# Nanobody swaps against a Lysobacter DUF7336 domain-containing protein

Target, the DUF7336 domain-containing protein from Lysobacter: MSKVFILHHLHVVPGGDEDVKLLGVYNSDSRAREAVARFNKQLGFRDLPGIVAPGSETVEGFHITEYELDEDVQGWADGYVSG

Starting nanobody, numbered sequentially along the chain: QVKLEESGGGLVQAGRSLRLSCAASEHIYSLSAMGWFRQAPGKERESVAVIRIIFDEISYADSVKGRFTISRDNAKKTLYLQMNSLKPEDTAVYYCAAIRRGSRTFDSWGQGTQVTVSS

Co-folded model of the target and the binder:
Amino acid sequence: MSKVFILHHLHVVPGGDEDVKLLGVYNSDSRAREAVARFNKQLGFRDLPGIVAPGSETVEGFHITEYELDEDVQGWADGYVSG
Amino acid sequence: QVKLEESGGGLVQAGRSLRLSCAASEHIYSLSAMGWFRQAPGKERESVAVIRIIFDEISYADSVKGRFTISRDNAKKTLYLQMNSLKPEDTAVYYCAAIRRGSRTFDSWGQGTQVTVSS
Repeated sequence: MSKVFILHHLHVVPGGDEDVKLLGVYNSDSRAREAVARFNKQLGFRDLPGIVAPGSETVEGFHITEYELDEDVQGWADGYVSG
Repeated sequence: QVKLEESGGGLVQAGRSLRLSCAASEHIYSLSAMGWFRQAPGKERESVAVIRIIFDEISYADSVKGRFTISRDNAKKTLYLQMNSLKPEDTAVYYCAAIRRGSRTFDSWGQGTQVTVSS
């Protein structure tokens, strides 16, 4: 019922690691987009200032992800990482 | 790169269902995303369903929401696409694709499996 919107920024650094920053948790998409407008002018974010569309073939930039409050996310079978 | 091998395509009547499978050569947690894309003759490839593993986020194209479901079995290194209520407009070659951790875009693609929906 209640939804939250989590804002991350993803940057692939030289050497191929991912730098993923949690920037905030918001109660609406519009609030998260307002936050992007605050962050995307700052050093470290302004070189990748866009919001990545859900179906995009690329990864770098801002990600706004919707989650249901108090709901488990789907897709996990267990907590193990197996090779 | 990651080897991806699709199966489950075929000819099906409109309104029926198909399940596509994609076997990966690597553990899914070595990937930042997996997804299904499709390309109809004379059209550009479009995303159908994507899991962004880093964020545990699933997204669907508007045209398939409520009809298609993406899922995975990590133990089998397999991604699935359950396609219900198929329409002739869903006719296309369906590709499994993946982003390895550290890559900036989908860099691994399967050979594709044909889905044909007859009216």

All structures here were computed, and each change in binding reflects a model's assessment of the predicted interface rather than a measurement.

## CDR1 and CDR2 around the target's W76

Step 1 swapped H to V at position 27, Y to V at 29 and D to W at 56. In CDR1, H27 had rested on the target's S82, and Y29 on its W76 and V81. In CDR2, D56 had touched the target's V73 and hydrogen-bonded to its W76. The variant's predicted affinity was similar to that of the starting design, which remained the template. V27 shifted to the target's V81, V29 kept the tyrosine's partners, and W56 lay against V73 and W76. Nonpolar contact may have offset the lost hydrogen bond.

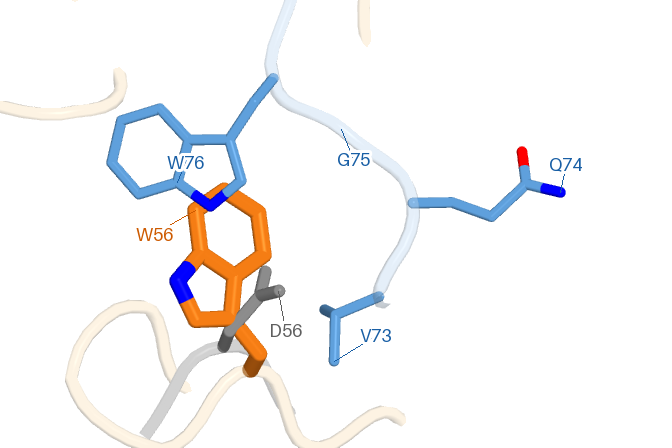
D to W at binder position 56 beside target V73 and W76, with the old side chain gray, the new one orange and target residues blue. In every panel, a dashed line is a polar contact in that particular model; some don't hold up in repeat predictions, and the text doesn't count them.

Step 2 swapped Y to K at position 29, against the target's W76 and V81, and G to Y at 102, where the CDR3 backbone had bonded to the target's E18. The predicted consequence was weakened binding. The variant had no reliable placement, though a tyrosine could plausibly have crowded a turn suited to glycine.

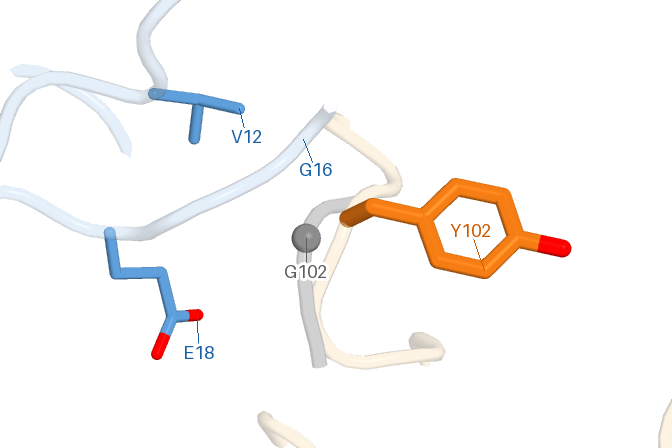
G to Y at binder position 102, near target V12, G16 and E18.

Step 3 swapped F to Y at position 55, D to E at 56, R to N at 101 and T to I at 105. F55 had nestled among the target's H8, L10, V20 and H63, its backbone bonded to Y67. D56 had met the target's V73 and W76, R101 had formed a salt bridge with its E18, and T105 had bonded to its E57 backbone. Once these swaps were made, the modelled grip was looser than the template's. No dependable pose emerged. Adding a hydroxyl to a largely nonpolar patch or removing the salt bridge could each have contributed.

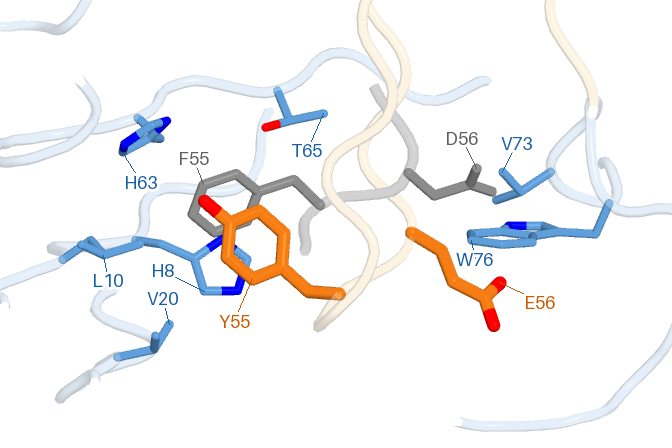
F to Y at binder position 55 and D to E at 56, with target H8, L10, V20, H63, V73 and W76.

## CDR2 and CDR3 along the target's P54 to E60 loop

Step 4 swapped D to Q at position 56, S to A at 59 and R to S at 104. D56 had contacted the target's V73 and W76, and S59 had bonded to its P54 backbone. R104 had bonded to the backbone of the target's V12 and V59 and formed a salt bridge with its E60. Were the binder to take these on, the prediction was essentially no change in binding. The pose was uncertain, however, so this was weak evidence that those bonds were dispensable. The template stayed.

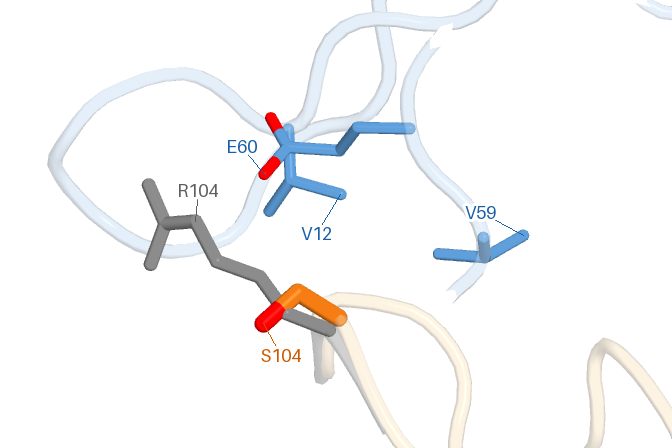
R to S at binder position 104, with target V12, V59 and E60.

Step 5 swapped D to S at position 56, E to K at 57 and R to K at 104. D56 had sat by the target's V73 and W76, the binder's E57 on the target's T65, and R104 by its V12, V59 and E60. With these swaps present, the predicted hold tightened, and the variant became the template. S56 preserved the aspartate's contacts, and K104 kept the salt bridge while giving up the bond to V12. K57 added a bond to the target's E66 backbone, and the binder's R52 gained one to the P54 backbone. Shedding negative charge probably suited this acidic target, though no swap was isolated.

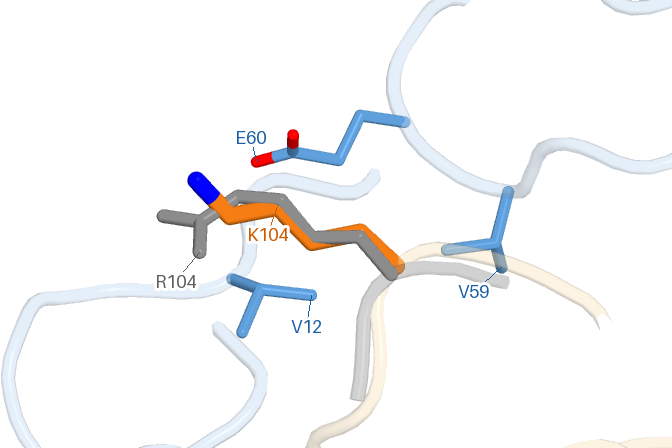
R to K at binder position 104, with target V12, V59 and E60.

Step 6 swapped R to V at position 52 and F to L at 106. R52 had bonded to the backbone of the target's P54 and S56, while F106 had lain on the target's E57, paired with it backbone to backbone. The variant's predicted affinity was much lower than the template's. Valine could not make the arginine's bonds, but without a trustworthy pose the cause remained open.

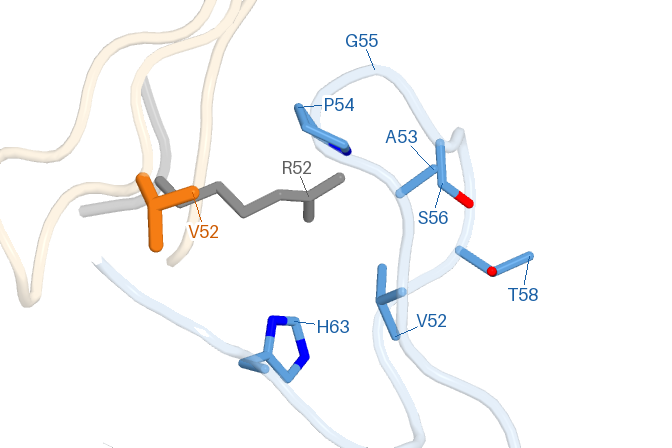
R to V at binder position 52, laid onto the earlier design's pose, near target P54, S56 and H63.

Step 7 swapped R to K at position 100, T to N at 105 and F to Q at 106. R100 had lacked a steady partner, whereas T105 and F106 had both held the target's E57. The computed consequence was greatly weakened binding. The binder could not be placed with confidence. More polar side chains at 105 and 106 may have unsettled the backbone pairing.

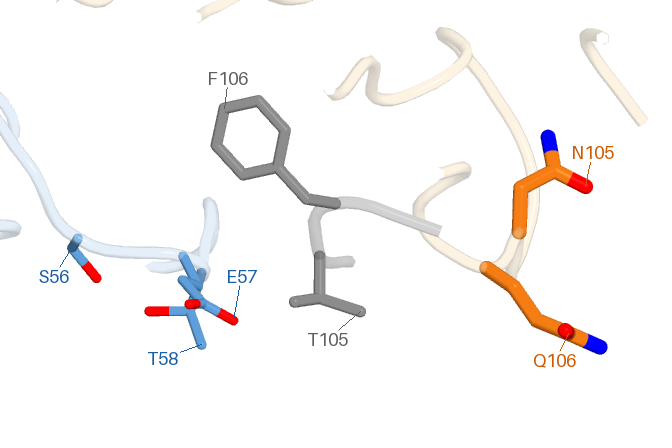
T to N at binder position 105 and F to Q at 106, laid onto the earlier design's pose, by target S56, E57 and T58.

Step 8 swapped G to A at position 102 and T to H at 105, removing residues that had bonded to the target's E18 and E57 backbone, respectively. Once both were made, the binder was predicted to grip more loosely. A102 leaned on the target's G16 and H105 on its T58. Both hydrogen bonds were gone, and the new packing apparently did not compensate.

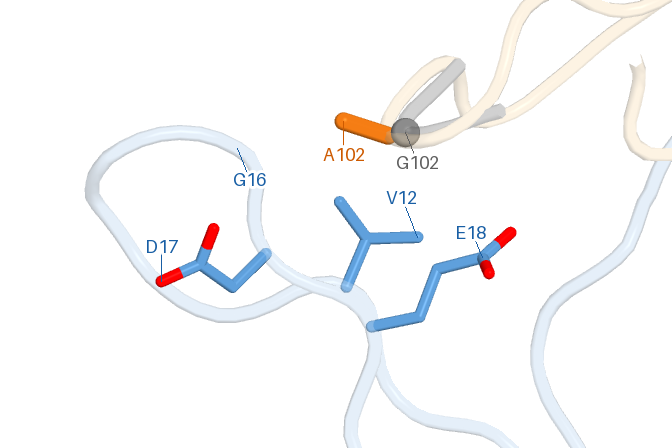
G to A at binder position 102, with target V12, G16, D17 and E18.

Step 9 swapped R to V at position 52, K to N at 57 and K to Y at 104. R52 had bonded to the target's P54 and S56, K57 had reached its T65 and E66, and K104 had met its V12, V59 and E60. Were the binder to adopt all three, the expected result was a large loss of binding. No firm pose was found. Removing three positive charges, including the partner of E60, was a plausible cause.

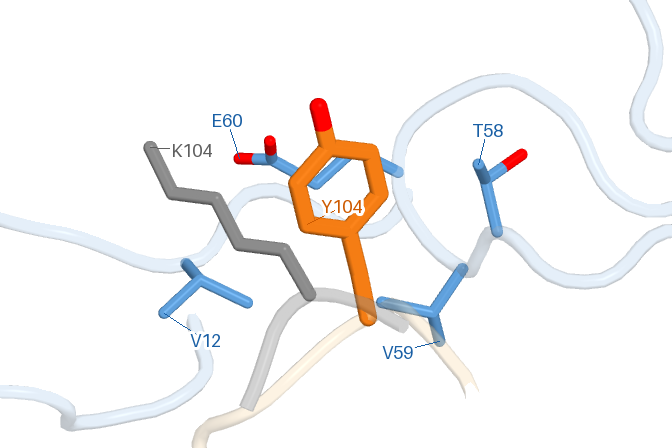
K to Y at binder position 104, laid onto the earlier design's pose, with target V12, T58, V59 and E60.

Step 10 swapped R to K at position 52, G to P at 102 and K to D at 104. Their partners on the target had been P54 and S56 for R52, E18 for G102, and V12, V59 and E60 for K104. With these swaps present, the modelled hold loosened sharply. The placement was unreliable, but proline might have distorted the turn, and aspartate might have repelled E60.

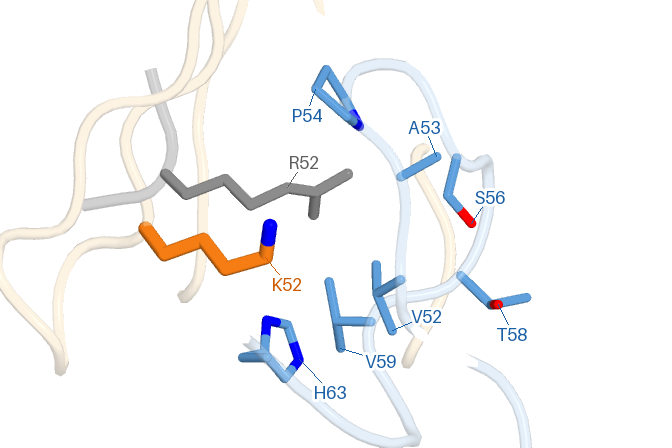
R to K at binder position 52, near target P54, S56, T58 and H63.

Step 11 swapped S to P at position 56 and T to E at 105. The binder's S56 had touched the target's V73 and bonded to its W76, and T105 had bonded to its E57 backbone. The variant's predicted affinity was lower. P56 made a backbone bond to the target's Y67 instead, and E105 rested on its T58. Losing the original bonds and bringing an acid to an acidic loop probably outweighed these contacts.

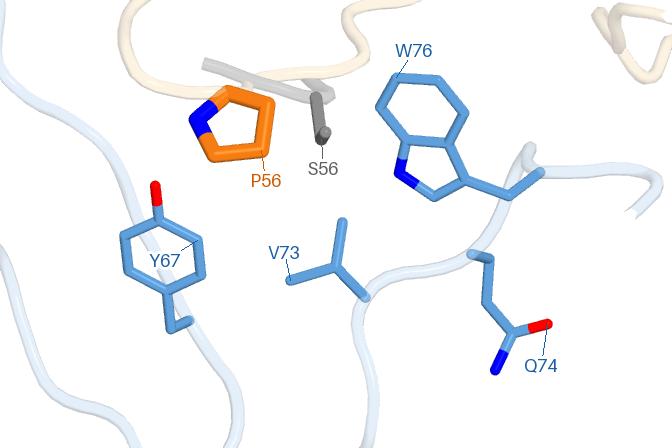
S to P at binder position 56, with target Y67, V73, Q74 and W76.

## The CDR loops across the target's W76, H63 and V59

Step 12 swapped Y to D at position 29, which had rested on the target's V81, and F to L at 106, which had lain on the target's E57. The predicted consequence was strengthened binding, and this became the template. D29 settled against the target's W76, and L106 kept both the packing and the backbone pairing. The binder's I53 now reached W76 and its I99 reached V59, although R52 released P54 and W109 left E57. A small reseating may have helped. Leucine at 106 evidently did not explain step 6 by itself.

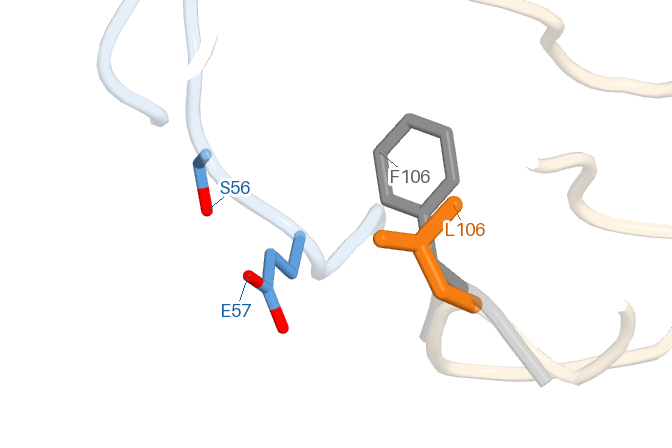
F to L at binder position 106, beside target S56 and E57.

Step 13 swapped S to K at position 30 and R to Q at 52. S30 had bonded to the target's S82 backbone, and R52 had bonded to the backbone of its S56 and T58 while lying on H63. Once these were made, the expected grip was looser. K30 only grazed the target's V81 to G83, and Q52 bonded to H63 instead of the loop. Framework N74 gained the target's A77, but F37 lost its E57. The weaker anchoring at S82 or E57 may have mattered.

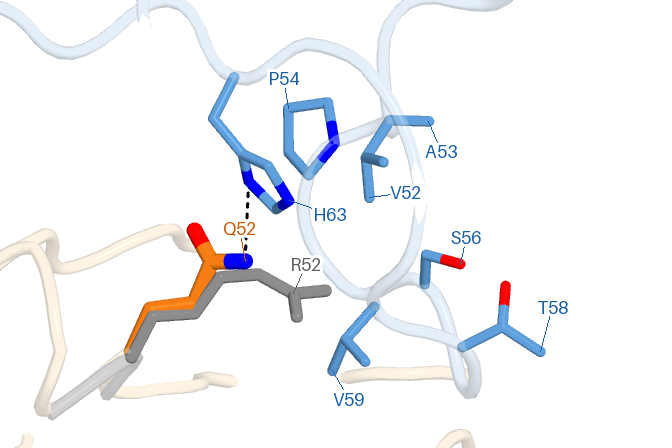
R to Q at binder position 52, near target S56, T58 and H63.

Step 14 swapped I to V at position 53, K to P at 104 and L to S at 106. I53 had touched the target's W76, K104 its V12, V59 and E60, and L106 its E57. Were the binder to take these on, the model predicted a steep loss of binding. There was no credible pose to inspect. Proline lacks both lysine's charge and a backbone NH, so it may have broken CDR3's pairing with the target loop.

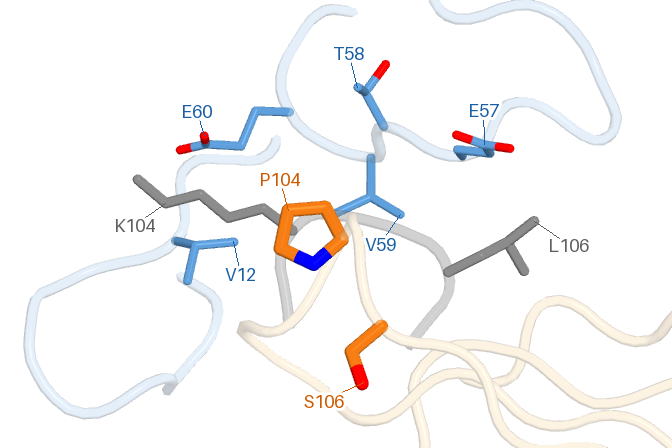
K to P at binder position 104 and L to S at 106, with target V12 and E57 to E60.

Step 15 swapped A to T at position 33, R to V at 52, R to S at 100 and S to R at 103. A33 and R100 had lacked steady contacts, S103 had brushed the target's V12 and V59, and R52 had engaged its S56, T58 and H63. With all four present, the predicted hold tightened greatly, giving a new template.

The binder's V52 packed on H63, T33 and R103 made only glancing contact, and S100 made no steady contact. Elsewhere, D29 bonded to the target's A77 backbone, K57 bonded to its H63, and V50 met its G55. The binder's S56 eased off V73, and G102 lost its bond to E18. The gain seemed to come from resettling the whole interface. Since valine at 52 had also appeared in steps 6 and 9, its effect probably depended on the accompanying residues.

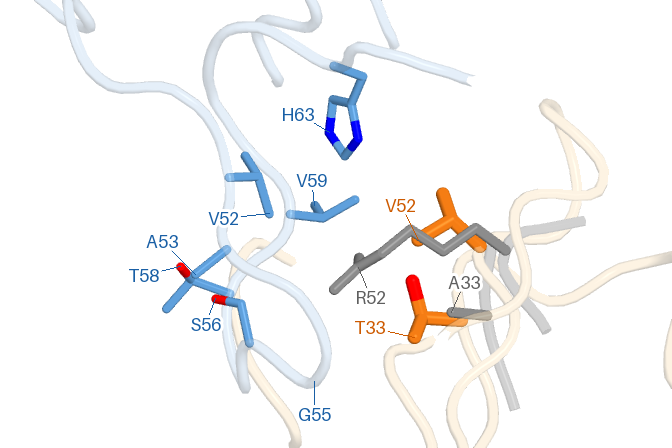
R to V at binder position 52 and A to T at 33, with target G55, S56, T58, V59 and H63.

## Position 56 and the target's V73 to A77 loop

Step 16 swapped H to Y at position 27, S to Y at 56 and I to F at 99. H27 had skimmed the target's S82, the binder's S56 had skimmed V73, Q74 and W76, and I99 had packed on the target's T58 and V59. The variant's predicted affinity was far lower. Y27 covered the target's S82 and G83, Y56 spread over V73 to W76 and bonded to the Q74 backbone, and F99 kept only V59. Despite some new contacts elsewhere, the binder's D29 and N74 lost A77, and its R72 lost G75. The larger rings may have displaced these supports.

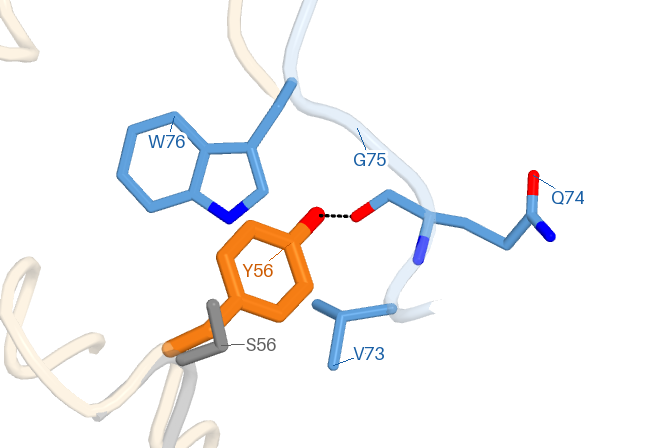
S to Y at binder position 56, with target V73 to W76.

Step 17 swapped S to R at position 56 and G to D at 102. The serine had lightly touched the target's V73, Q74 and W76, and the glycine its V12, G16 and E18. The predicted consequence was much weaker binding. R56 packed on V73 and W76 and bonded to the Q74 and G75 backbone, D102 met G16, and the binder's S32 bonded to E18. However, D29 and N74 again lost A77, and I53 left W76. Tryptophan at 56 had been tolerated in step 1, so any crowding was probably specific to this template. An acid near E18 could also have hurt.

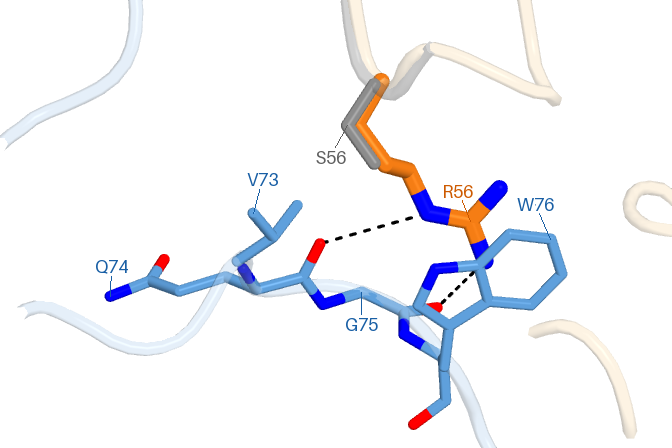
S to R at binder position 56, with target V73 to W76.

## What the target favored

The best design was that of step 15, which also carried the swaps from steps 5 and 12. It had a confidently modelled interface and was predicted to bind far better than the start.

Its sequence: QVKLEESGGGLVQAGRSLRLSCAASEHIDSLSTMGWFRQAPGKERESVAVIVIIFSKISYADSVKGRFTISRDNAKKTLYLQMNSLKPEDTAVYYCAAISRGRKTLDSWGQGTQVTVSS

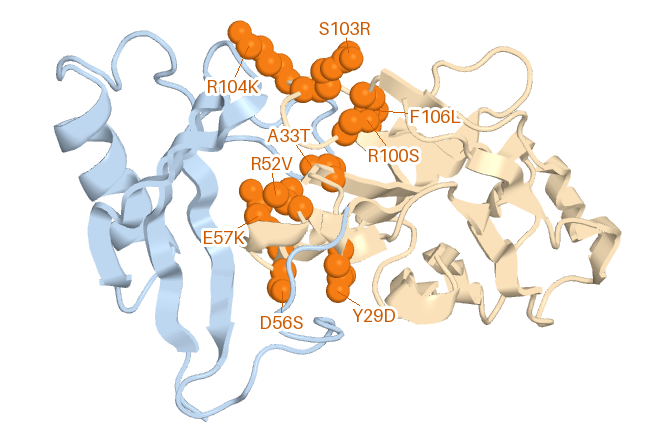
The final complex, with the target pale blue, the binder pale orange and side chains that differ from the start as orange spheres.

The predictions favored an aromatic F55 against the target's H8, L10, V20 and H63, flanked by a compact V52 on H63 and a positive K57 reaching H63 and T65. In CDR3, they favored a positive residue at 104 facing the target's E60, threonine at 105 and a nonpolar residue at 106, with the backbone paired to the target's V59 and E57. I99 packed on the same target loop, and framework F37 and R45 held its E57. Around the target's G75 to A77, support came from the binder's D29, I53, R72 and N74, with a small serine at 56.

The predictions disfavored variants that replaced G102 or T105, put proline or an acid at 104, or made 106 polar. Large side chains at 56 also accompanied losses in the final template, where their extra contacts came with a poorer hold on A77. Because every step combined swaps, these preferences were inferences about combinations rather than rules for single residues.